The binder, a nanobody, covered a mostly helical surface on a DUF5329 family protein from Desulfogranum marinum. There, aromatic and aliphatic side chains lay among threonines and serines, with a few charged residues close by.

The target sequence was: MHYAIAALVVCQTVLFSHVCRADEQEIQYLLTTLSTSECTFSRNGKQYQAAEAFSHLQKKYSHVKKRIHTTEDFIEKVATKSSLSGKKYEVNCTETTRPAGKWLYEILSDYRKKGQ

The starting nanobody was: QVQLQESGGGLVEAGGSLRLSCLGSGLVRLIPKWGWFRQAPGKEREFVASILWALGTTNYADSVKGRFTISRDNAKNTVYLQMSSLKPEDTAVYYCAGQLGPSSYVWGQGTQVTVSS

A model of the two together, with the target as the first chain:
């Protein structure tokens, strides 16, 4: 009983700081990797710097957060394509351009391997 | 708390090599981008190299391309800077950095590298 109460309190406090739940930690890692990348991002035919793309995805995520239950939900529903146009987001790094969703799945896969 | 600890600095002759190490401790798993910066006396700190931990993607300052290699060791939470073909102008205090956000960094204490002619 005492450990269960302490665990719940720590988890709730950490959850507000985005450290408690595994999916929330993963989503925060993806967003932070995006914001610290030296890539540009294409959305609806326009290119954005990493910080602008981060702000956009963070706002979009906050709007639909109740429907996001897994990291995969986040990638597919928030970070893959425009809700209005259906056009896929792209990430442009160095001399390569890739779908943003696929790029984020690769980062997630590597993150999960380190967690083993 | 995140802490970064550099090691491997020292005195080396021009043309020589050194390997710097940056050991992370604490909540280092959440640091998506690691890097090296350097500061020579009387100059501003300048970027040397970076690595995105998840993908291993690297970036280098033009002045060190082809001579320095940044790498990581996932099991040891350690980032390395292999420096080769060292020149006197590489003399500086080298700092390890972890980037947690666009303007959010954690820094190590620095390690002195001195390249003699």
């Amino acid at each position: 009983m005492h450990y269960a109460i302490a665990a719940l309190v720590v988890c709730q406090t950490v959850l507000f700081s985005h450290v408690c739940r595994a999916d929330e930690q993963e989503i925060q890692y993806l967003l932070t990797t995006l914001s610290t990348s030296e890539c540009t991002f294409s959305r609806n035919g326009k290119q954005y710097q990493a910080a602008e793309a981060f702000s956009h995805l963070q706002k979009k995520y906050s709007h639909v957060k109740k429907r996001i239950h897994t990291t995969e939900d986040f990638i597919e529903k928030v970070a893959t394509k425009s809700s209005l146009s259906g056009k896929k987001y792209e990430v442009n790094c160095t001399e390569t351009t890739r779908p943003a969703g696929k790029w984020l799945y690769e980062i997630l896969s590597d993150y999960r391997k380190k967690g083993q | 708390q995140v802490q970064l600890q550099e090691s491997g600095g020292g005195l080396v002759e021009a043309g020589g090599s050194l390997r710097l190490s940056c050991l992370g401790s604490g909540l280092v798993r959440l640091i998506p981008k690691w890097g090296w910066f350097r500061q020579a006396p009387g100059k501003e700190r300048e970027f040397v190299a970076s690595i995105l931990w998840a993908l291993g993607t690297t970036n280098y300052a033009d002045s060190v391309k082809g001579r320095f290699t940044i790498s990581r060791d996932n099991a040891k939470n350690t980032v390395y800077l292999q420096m080769s073909s060292l020149k006197p102008e590489d003399t500086a205090v080298y700092y390890c950095a972890g980037q947690l956000g666009p303007s959010s960094y954690v820094w190590g204490q620095g390690t002195q590298v001195t390249v003699s002619s």

Residues were numbered sequentially along each chain, not by an antibody scheme. In the binder's CDR1, Pro32 rested on target Tyr29, Thr32 and Thr33, while Lys33 hydrogen-bonded to the backbone of target Thr36 and formed a salt bridge with target Glu38. CDR2 reached target Trp103 and Ile107, and CDR3 lay over target Ser35 and Thr36. All structures and binding effects here came from calculation, not from experiment.

The first mutant combined Leu52Arg, Ala54Leu and Leu55Arg in CDR2. Leu52 had touched target Ser37, Ala54 target Ile107 and Asp110, and Leu55 target Trp103 and Ile107. It was a poorer predicted binder than the starting design, which remained the running best. No reliable placement on the target emerged. Putting charges where leucines had been may have spoiled the packing, though the blame could not be divided among the three edits.

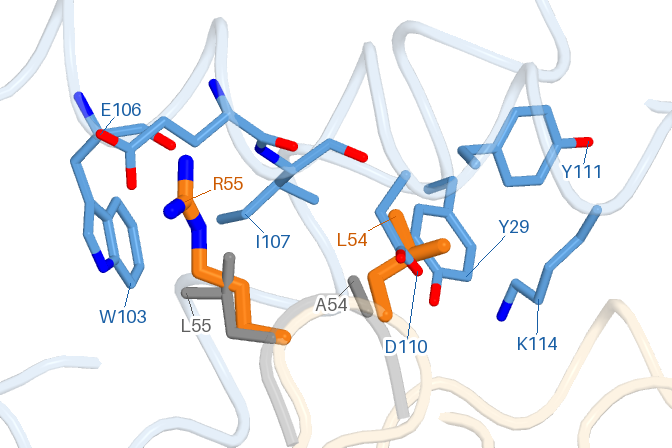
Leu55Arg and Ala54Leu were laid onto the earlier pose near target Trp103, Ile107 and Asp110, with old side chains gray, new ones orange and target residues blue. Throughout, dashed lines are the polar contacts of just the one model drawn; the text counts only contacts that most of the models share.

Asn59Met replaced a CDR2 asparagine that lay against target Glu38. The prediction hardly moved, and the edit was not kept. Methionine leaned on the same glutamate, apparently doing the same job without an amide.

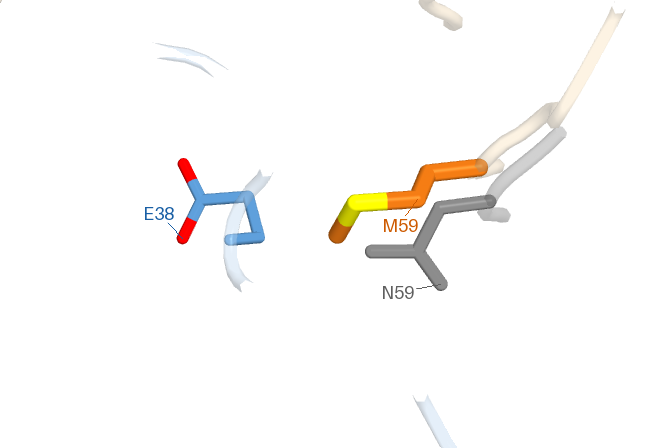
Asn59Met was drawn beside target Glu38.

Leu52Arg was then tried alone, removing the leucine next to target Ser37. It came out behind in the prediction and was dropped. Its binding pose was uncertain, so this edit was enough to unsettle the modelled complex, perhaps through arginine's length or charge.

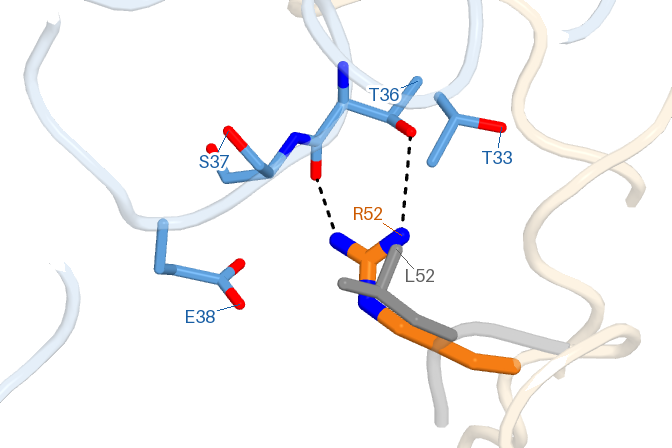
Leu52Arg appeared with target Thr33, Thr36, Ser37 and Glu38.

Leu52Thr exchanged the same leucine, with its contact to target Ser37, for a small polar residue. This edit was predicted to be harmful and was also set aside. Again there was no dependable pose. Since a long charged side chain and a short neutral one both lost ground, leucine's hydrophobic bulk was probably what mattered.

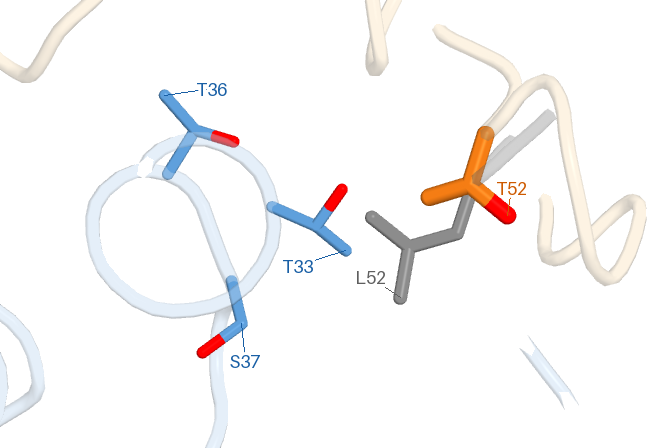
Leu52Thr was shown with target Thr33, Thr36 and Ser37.

In CDR3, Leu100Thr made the same substitution at a leucine that only grazed target Thr32. It was predicted to be harmless but offered no gain, so Leu100 stayed. Threonine was just as loosely engaged with that target residue, suggesting that the cost of losing a leucine depended on how much it had been packing.

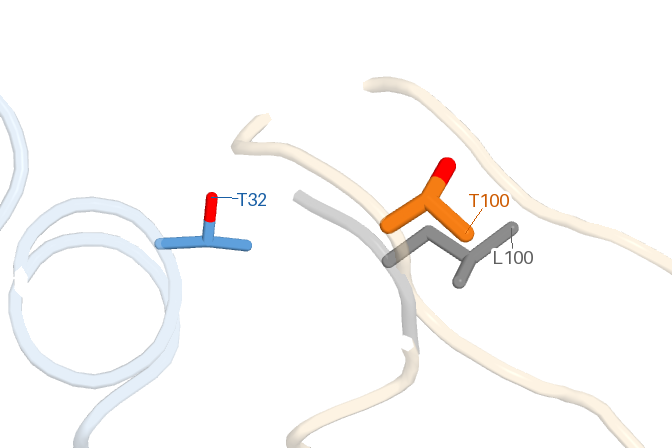
Leu100Thr was drawn near target Thr32.

The next mutant paired Trp53Arg with Leu100Arg. Trp53 had rested against target Lys114, while Leu100 had its faint contact with target Thr32. The pair came out level with the running best in the prediction and was not adopted. Arg53 merely brushed target Tyr29 and Asp110, as Arg100 did target Thr32. The tryptophan's packing seemed to have been worth little.

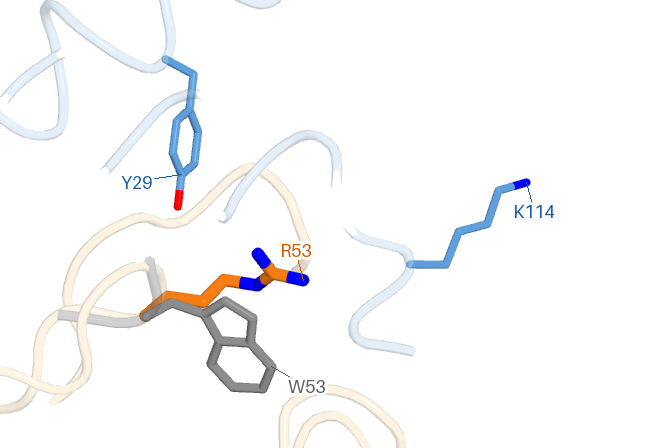
Trp53Arg appeared with target Tyr29 and Lys114.

Leu30Pro altered a CDR1 residue that had skimmed target Tyr29 and Tyr111. The result was a better predicted binder, which became the running best. The pose shifted, and Pro30 settled against target Tyr29, Tyr111 and Lys114, although binder Pro32 left target Tyr29 and binder Ala54 left target Asp110. Proline restricts the backbone and offers a compact nonpolar ring, and either property may have helped the loop sit closer.

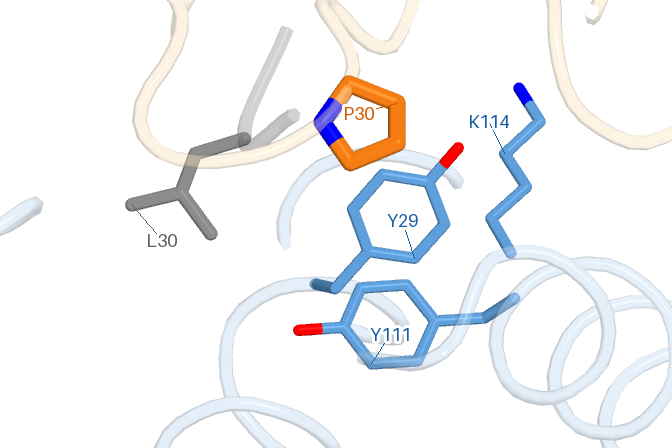
Leu30Pro was shown with target Tyr29, Tyr111 and Lys114.

With Pro30 in place, Pro102Asn replaced a CDR3 proline that now scarcely reached target Ser35. Predicted binding was about the same, and the edit was left out. Asn102 hydrogen-bonded to that serine, and binder Pro32 returned to target Tyr29. A new hydrogen bond often just replaces one with water, which may explain the lack of benefit.

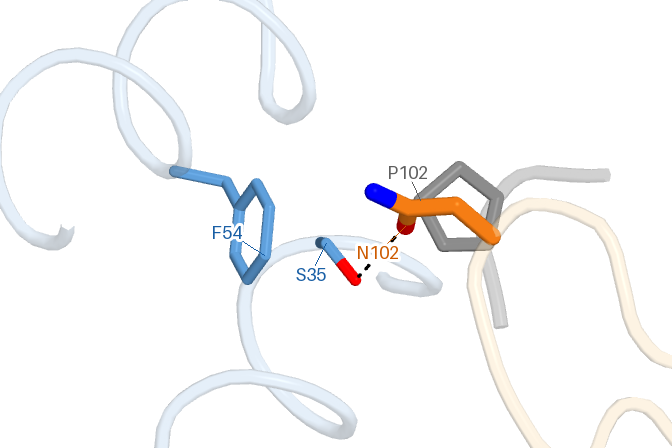
Pro102Asn was drawn with target Ser35 and Phe54.

Trp53Glu, Gly101Ile and Pro102Tyr came together. In the running best, all three old residues made only glancing contacts: Trp53 with target Tyr29 and Asp110, Gly101 with target Thr32 and Thr36, and Pro102 with target Ser35. The predicted gain was large, and all three edits were carried forward. In a shifted pose, Glu53 lay against target Lys114, forming a salt bridge and a backbone hydrogen bond with it, despite the like charge of target Asp110 nearby. Ile101 and Tyr102 only brushed target Thr32, and binder Pro32 regained target Tyr29. The charge pair was a plausible contributor, but no mutant isolated it.

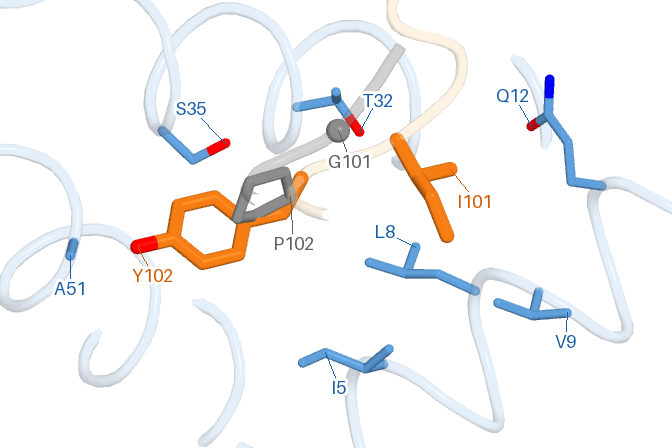
Gly101Ile and Pro102Tyr appeared among target residues including Leu8, Gln12, Thr32 and Ser35.

Ala54Pro and Tyr102Trp followed. Ala54 had been nestled against target Ile107 and Asp110, and Tyr102 had lightly touched target Thr32. This mutant came out far behind in the prediction and was discarded. It could not be placed on the target with confidence. Proline may have distorted CDR2, or tryptophan may have been too bulky, but there were no contacts to decide between these ideas.

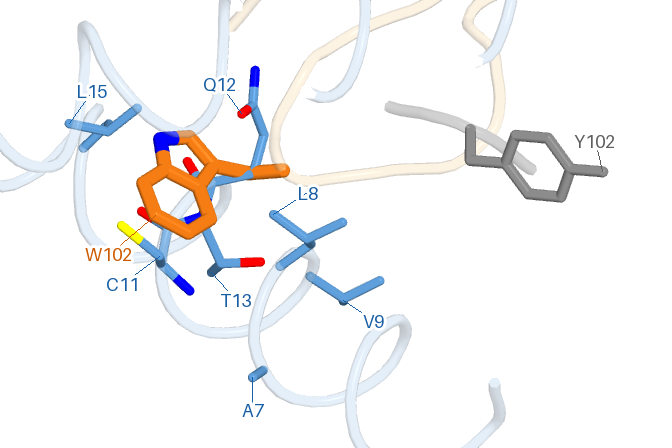
Tyr102Trp was laid onto the earlier pose near target Leu8, Cys11, Gln12 and Leu15.

Asn59Thr changed an asparagine that by now both touched and hydrogen-bonded to target Glu38. The edit was predicted to be helpful and joined the running best. Thr59 itself hardly reached the glutamate, but over in CDR3, Tyr102 gained packing against target Cys11 and a backbone hydrogen bond to target Thr32. The local contacts did not explain the gain, which may have been indirect.

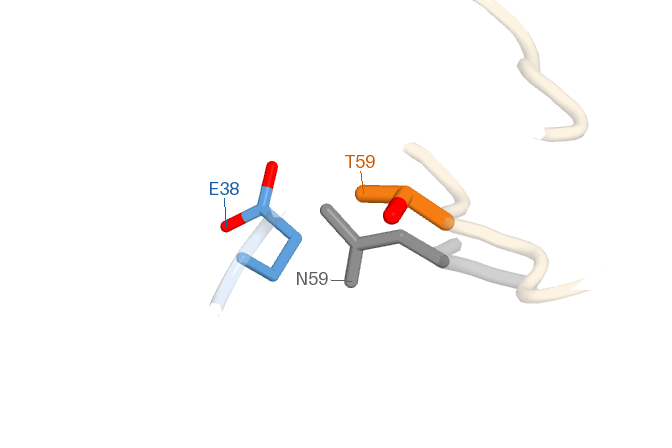
Asn59Thr was shown beside target Glu38.

Another mutant brought together Arg29Lys, Glu53Arg and Ile101Phe. Binder Arg29 had leaned on target Tyr111 and hydrogen-bonded to the backbone of target Gly115. Glu53 had been paired with target Lys114, and Ile101 had come to rest on target Gln28 and Tyr29. A large predicted loss followed, and none of the edits was kept. No trustworthy pose was found. Reversing the charge beside the target's lysine was a likely cause, although either of the other edits could have contributed.

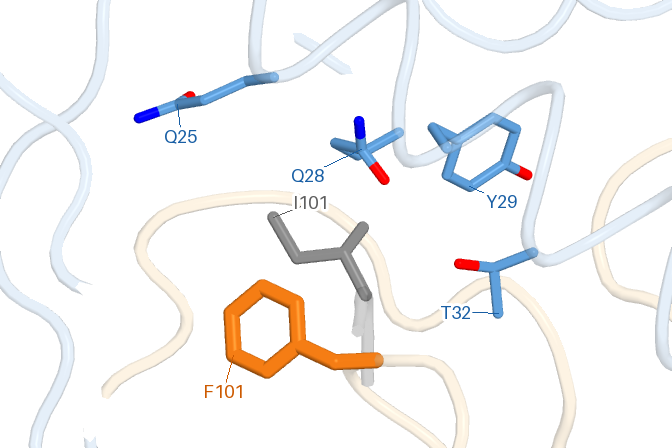
Ile101Phe was laid onto the earlier pose with target Gln25, Gln28, Tyr29 and Thr32.

Tyr102Gln replaced a tyrosine that contacted target Cys11 and Gln28 and made a backbone hydrogen bond to target Thr32. The mutant was a poorer predicted binder, so tyrosine stayed. Gln102 kept the backbone bond and met target Phe54, and binder Thr59 gained a hydrogen bond to target Glu38. However, in the shifted pose binder Lys33 and Gln99 lost hydrogen bonds to target Thr36, and binder Ile101 left target Gln28. The tyrosine may have helped hold the arrangement that those contacts needed.

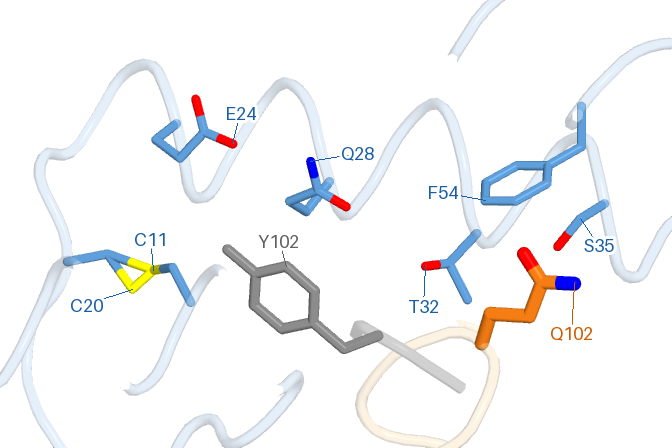
Tyr102Gln was drawn among target residues including Cys11, Gln28, Thr32 and Phe54.

Next door, Ile101Ser put a small hydroxyl side chain in place of the isoleucine lying on target Gln28 and Tyr29. It fell behind in the prediction and was not retained. Serine only grazed target Thr32. Binder Tyr102 picked up target Ser35 and Phe54, but binder Lys33 and Gln99 again lost hydrogen bonds to target Thr36. Isoleucine's nonpolar bulk probably helped seat CDR3.

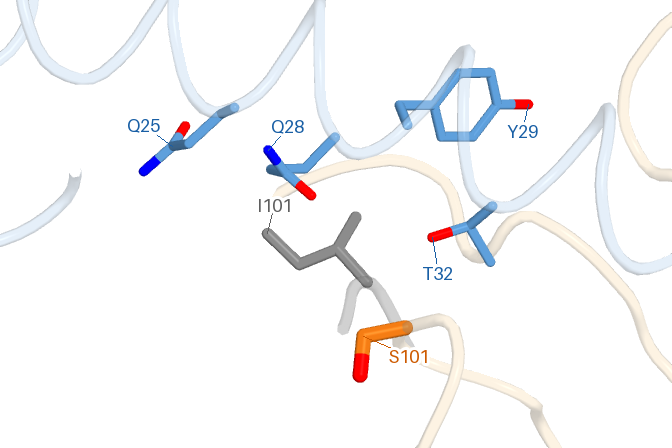
Ile101Ser appeared with target Gln25, Gln28, Tyr29 and Thr32.

Arg29Asn and Leu55Phe were made as a pair. Arg29 had touched target Tyr111 and the backbone of target Gly115, while Leu55 had covered target Trp103 and Ile107. The pair came out ahead in the prediction, giving a new running best. Asn29 stayed against target Tyr111 and hydrogen-bonded to it and to target Gln25. Phe55 kept the leucine's partners and also reached target Glu106. Elsewhere, binder Leu52 met target Thr33 and binder Thr59 hydrogen-bonded to target Glu38, while binder Ala54 lost target Asp110. Both the short amide and the broad ring looked well suited, and neither could be credited alone.

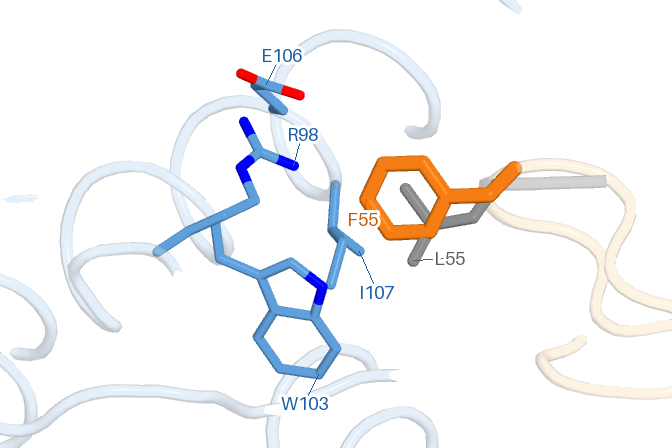
Leu55Phe was shown with target Arg98, Trp103, Glu106 and Ile107.

Pro30Ala removed the ring that now lay against target Tyr111, Lys114 and Gly115. The edit was predicted to be neutral, and proline was retained. The pose moved, leaving Ala30 in faint contact with target Leu8 and Tyr29, and binder Asn29 lost its hold on target Gln25 and Tyr111. New packing may have compensated, since binder Pro32 gained target Thr33 and Thr36, and binder Ile101 gained target Thr32.

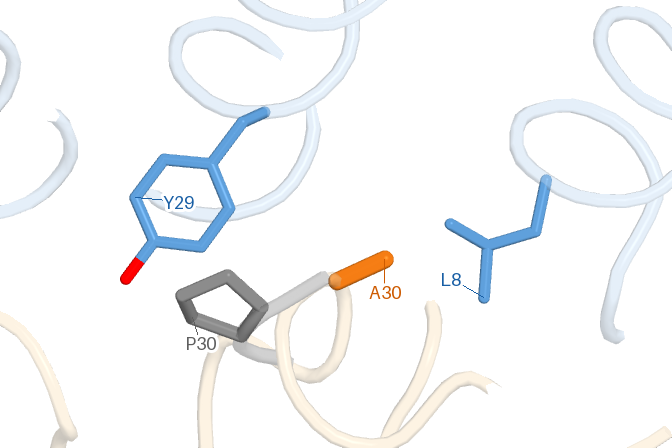
Pro30Ala was drawn near target Leu8 and Tyr29, with the old binder laid onto the new pose.

Glu53Asp and Tyr102His shortened the acid paired with target Lys114 and swapped the ring that rested on target Val10 and Gln28. Together they were predicted to be harmful, and the running best stood. In an altered pose, Asp53 kept the salt bridge and added a hydrogen bond to target Tyr29. His102 hydrogen-bonded to target Ser35 and lay against target Ala51 and Phe54. Meanwhile binder Asn29 lost its packing with target Tyr111, as did binder Pro30 with target Lys114. The new polar contacts may not have repaid those losses, though neither edit was tested separately.

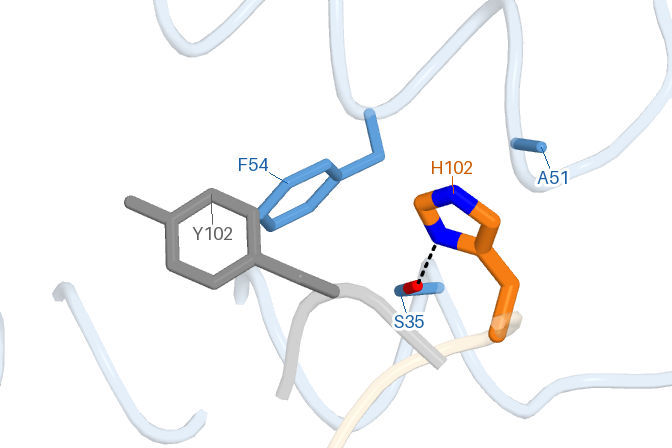
Tyr102His appeared with target Ser35, Ala51 and Phe54, with the old binder laid onto the new pose.

The best design overall carried Arg29Asn, Leu30Pro, Trp53Glu, Leu55Phe, Asn59Thr, Gly101Ile and Pro102Tyr. It was a far better predicted binder than the start, and its interface was modelled with confidence.

Its sequence was: QVQLQESGGGLVEAGGSLRLSCLGSGLVNPIPKWGWFRQAPGKEREFVASILEAFGTTTYADSVKGRFTISRDNAKNTVYLQMSSLKPEDTAVYYCAGQLIYSSYVWGQGTQVTVSS

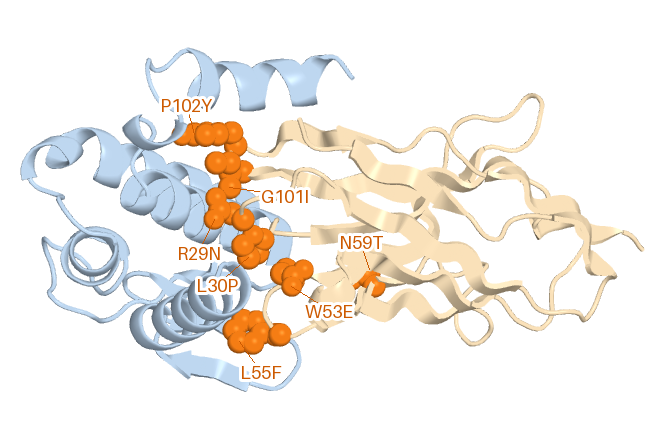
The whole complex was drawn with the target pale blue, the binder pale orange and the side chains that differed from the start as orange spheres.

For this target, the predictions favored hydrophobic packing supported by well-placed charges. In CDR2, that meant leucine at 52 against target Thr33, Thr36 and Ser37, and phenylalanine at 55 over target Trp103 and Ile107, with a small alanine at 54. They also favored glutamate at 53 facing target Lys114, and threonine at 59 beside target Glu38. In CDR3, they preferred isoleucine at 101 on target Gln28 and Tyr29, and tyrosine at 102 on target Val10 and Gln28.

In CDR1, the favored design had asparagine at 29 bonding to target Gln25 and Tyr111, and a compact residue at 30, where proline improved on leucine and alanine later did about as well. Binder Pro32, Lys33 and Gln99 held the target stretch from Tyr29 to Glu38 but were never varied, and the preferences at binder positions 29, 53, 54 and 55 rested only on combined edits. Binder position 100 tolerated the changes tried.

The predictions disfavored arginine or threonine at binder position 52, serine at 101 and glutamine at 102, along with the pairing of Asp53 and His102. The largest predicted losses came from combining Pro54 with Trp102, and Lys29 with Arg53 and Phe101. Across the run, the predictions tended to favor keeping the nonpolar and aromatic anchors seated over trading them for extra hydrogen bonds.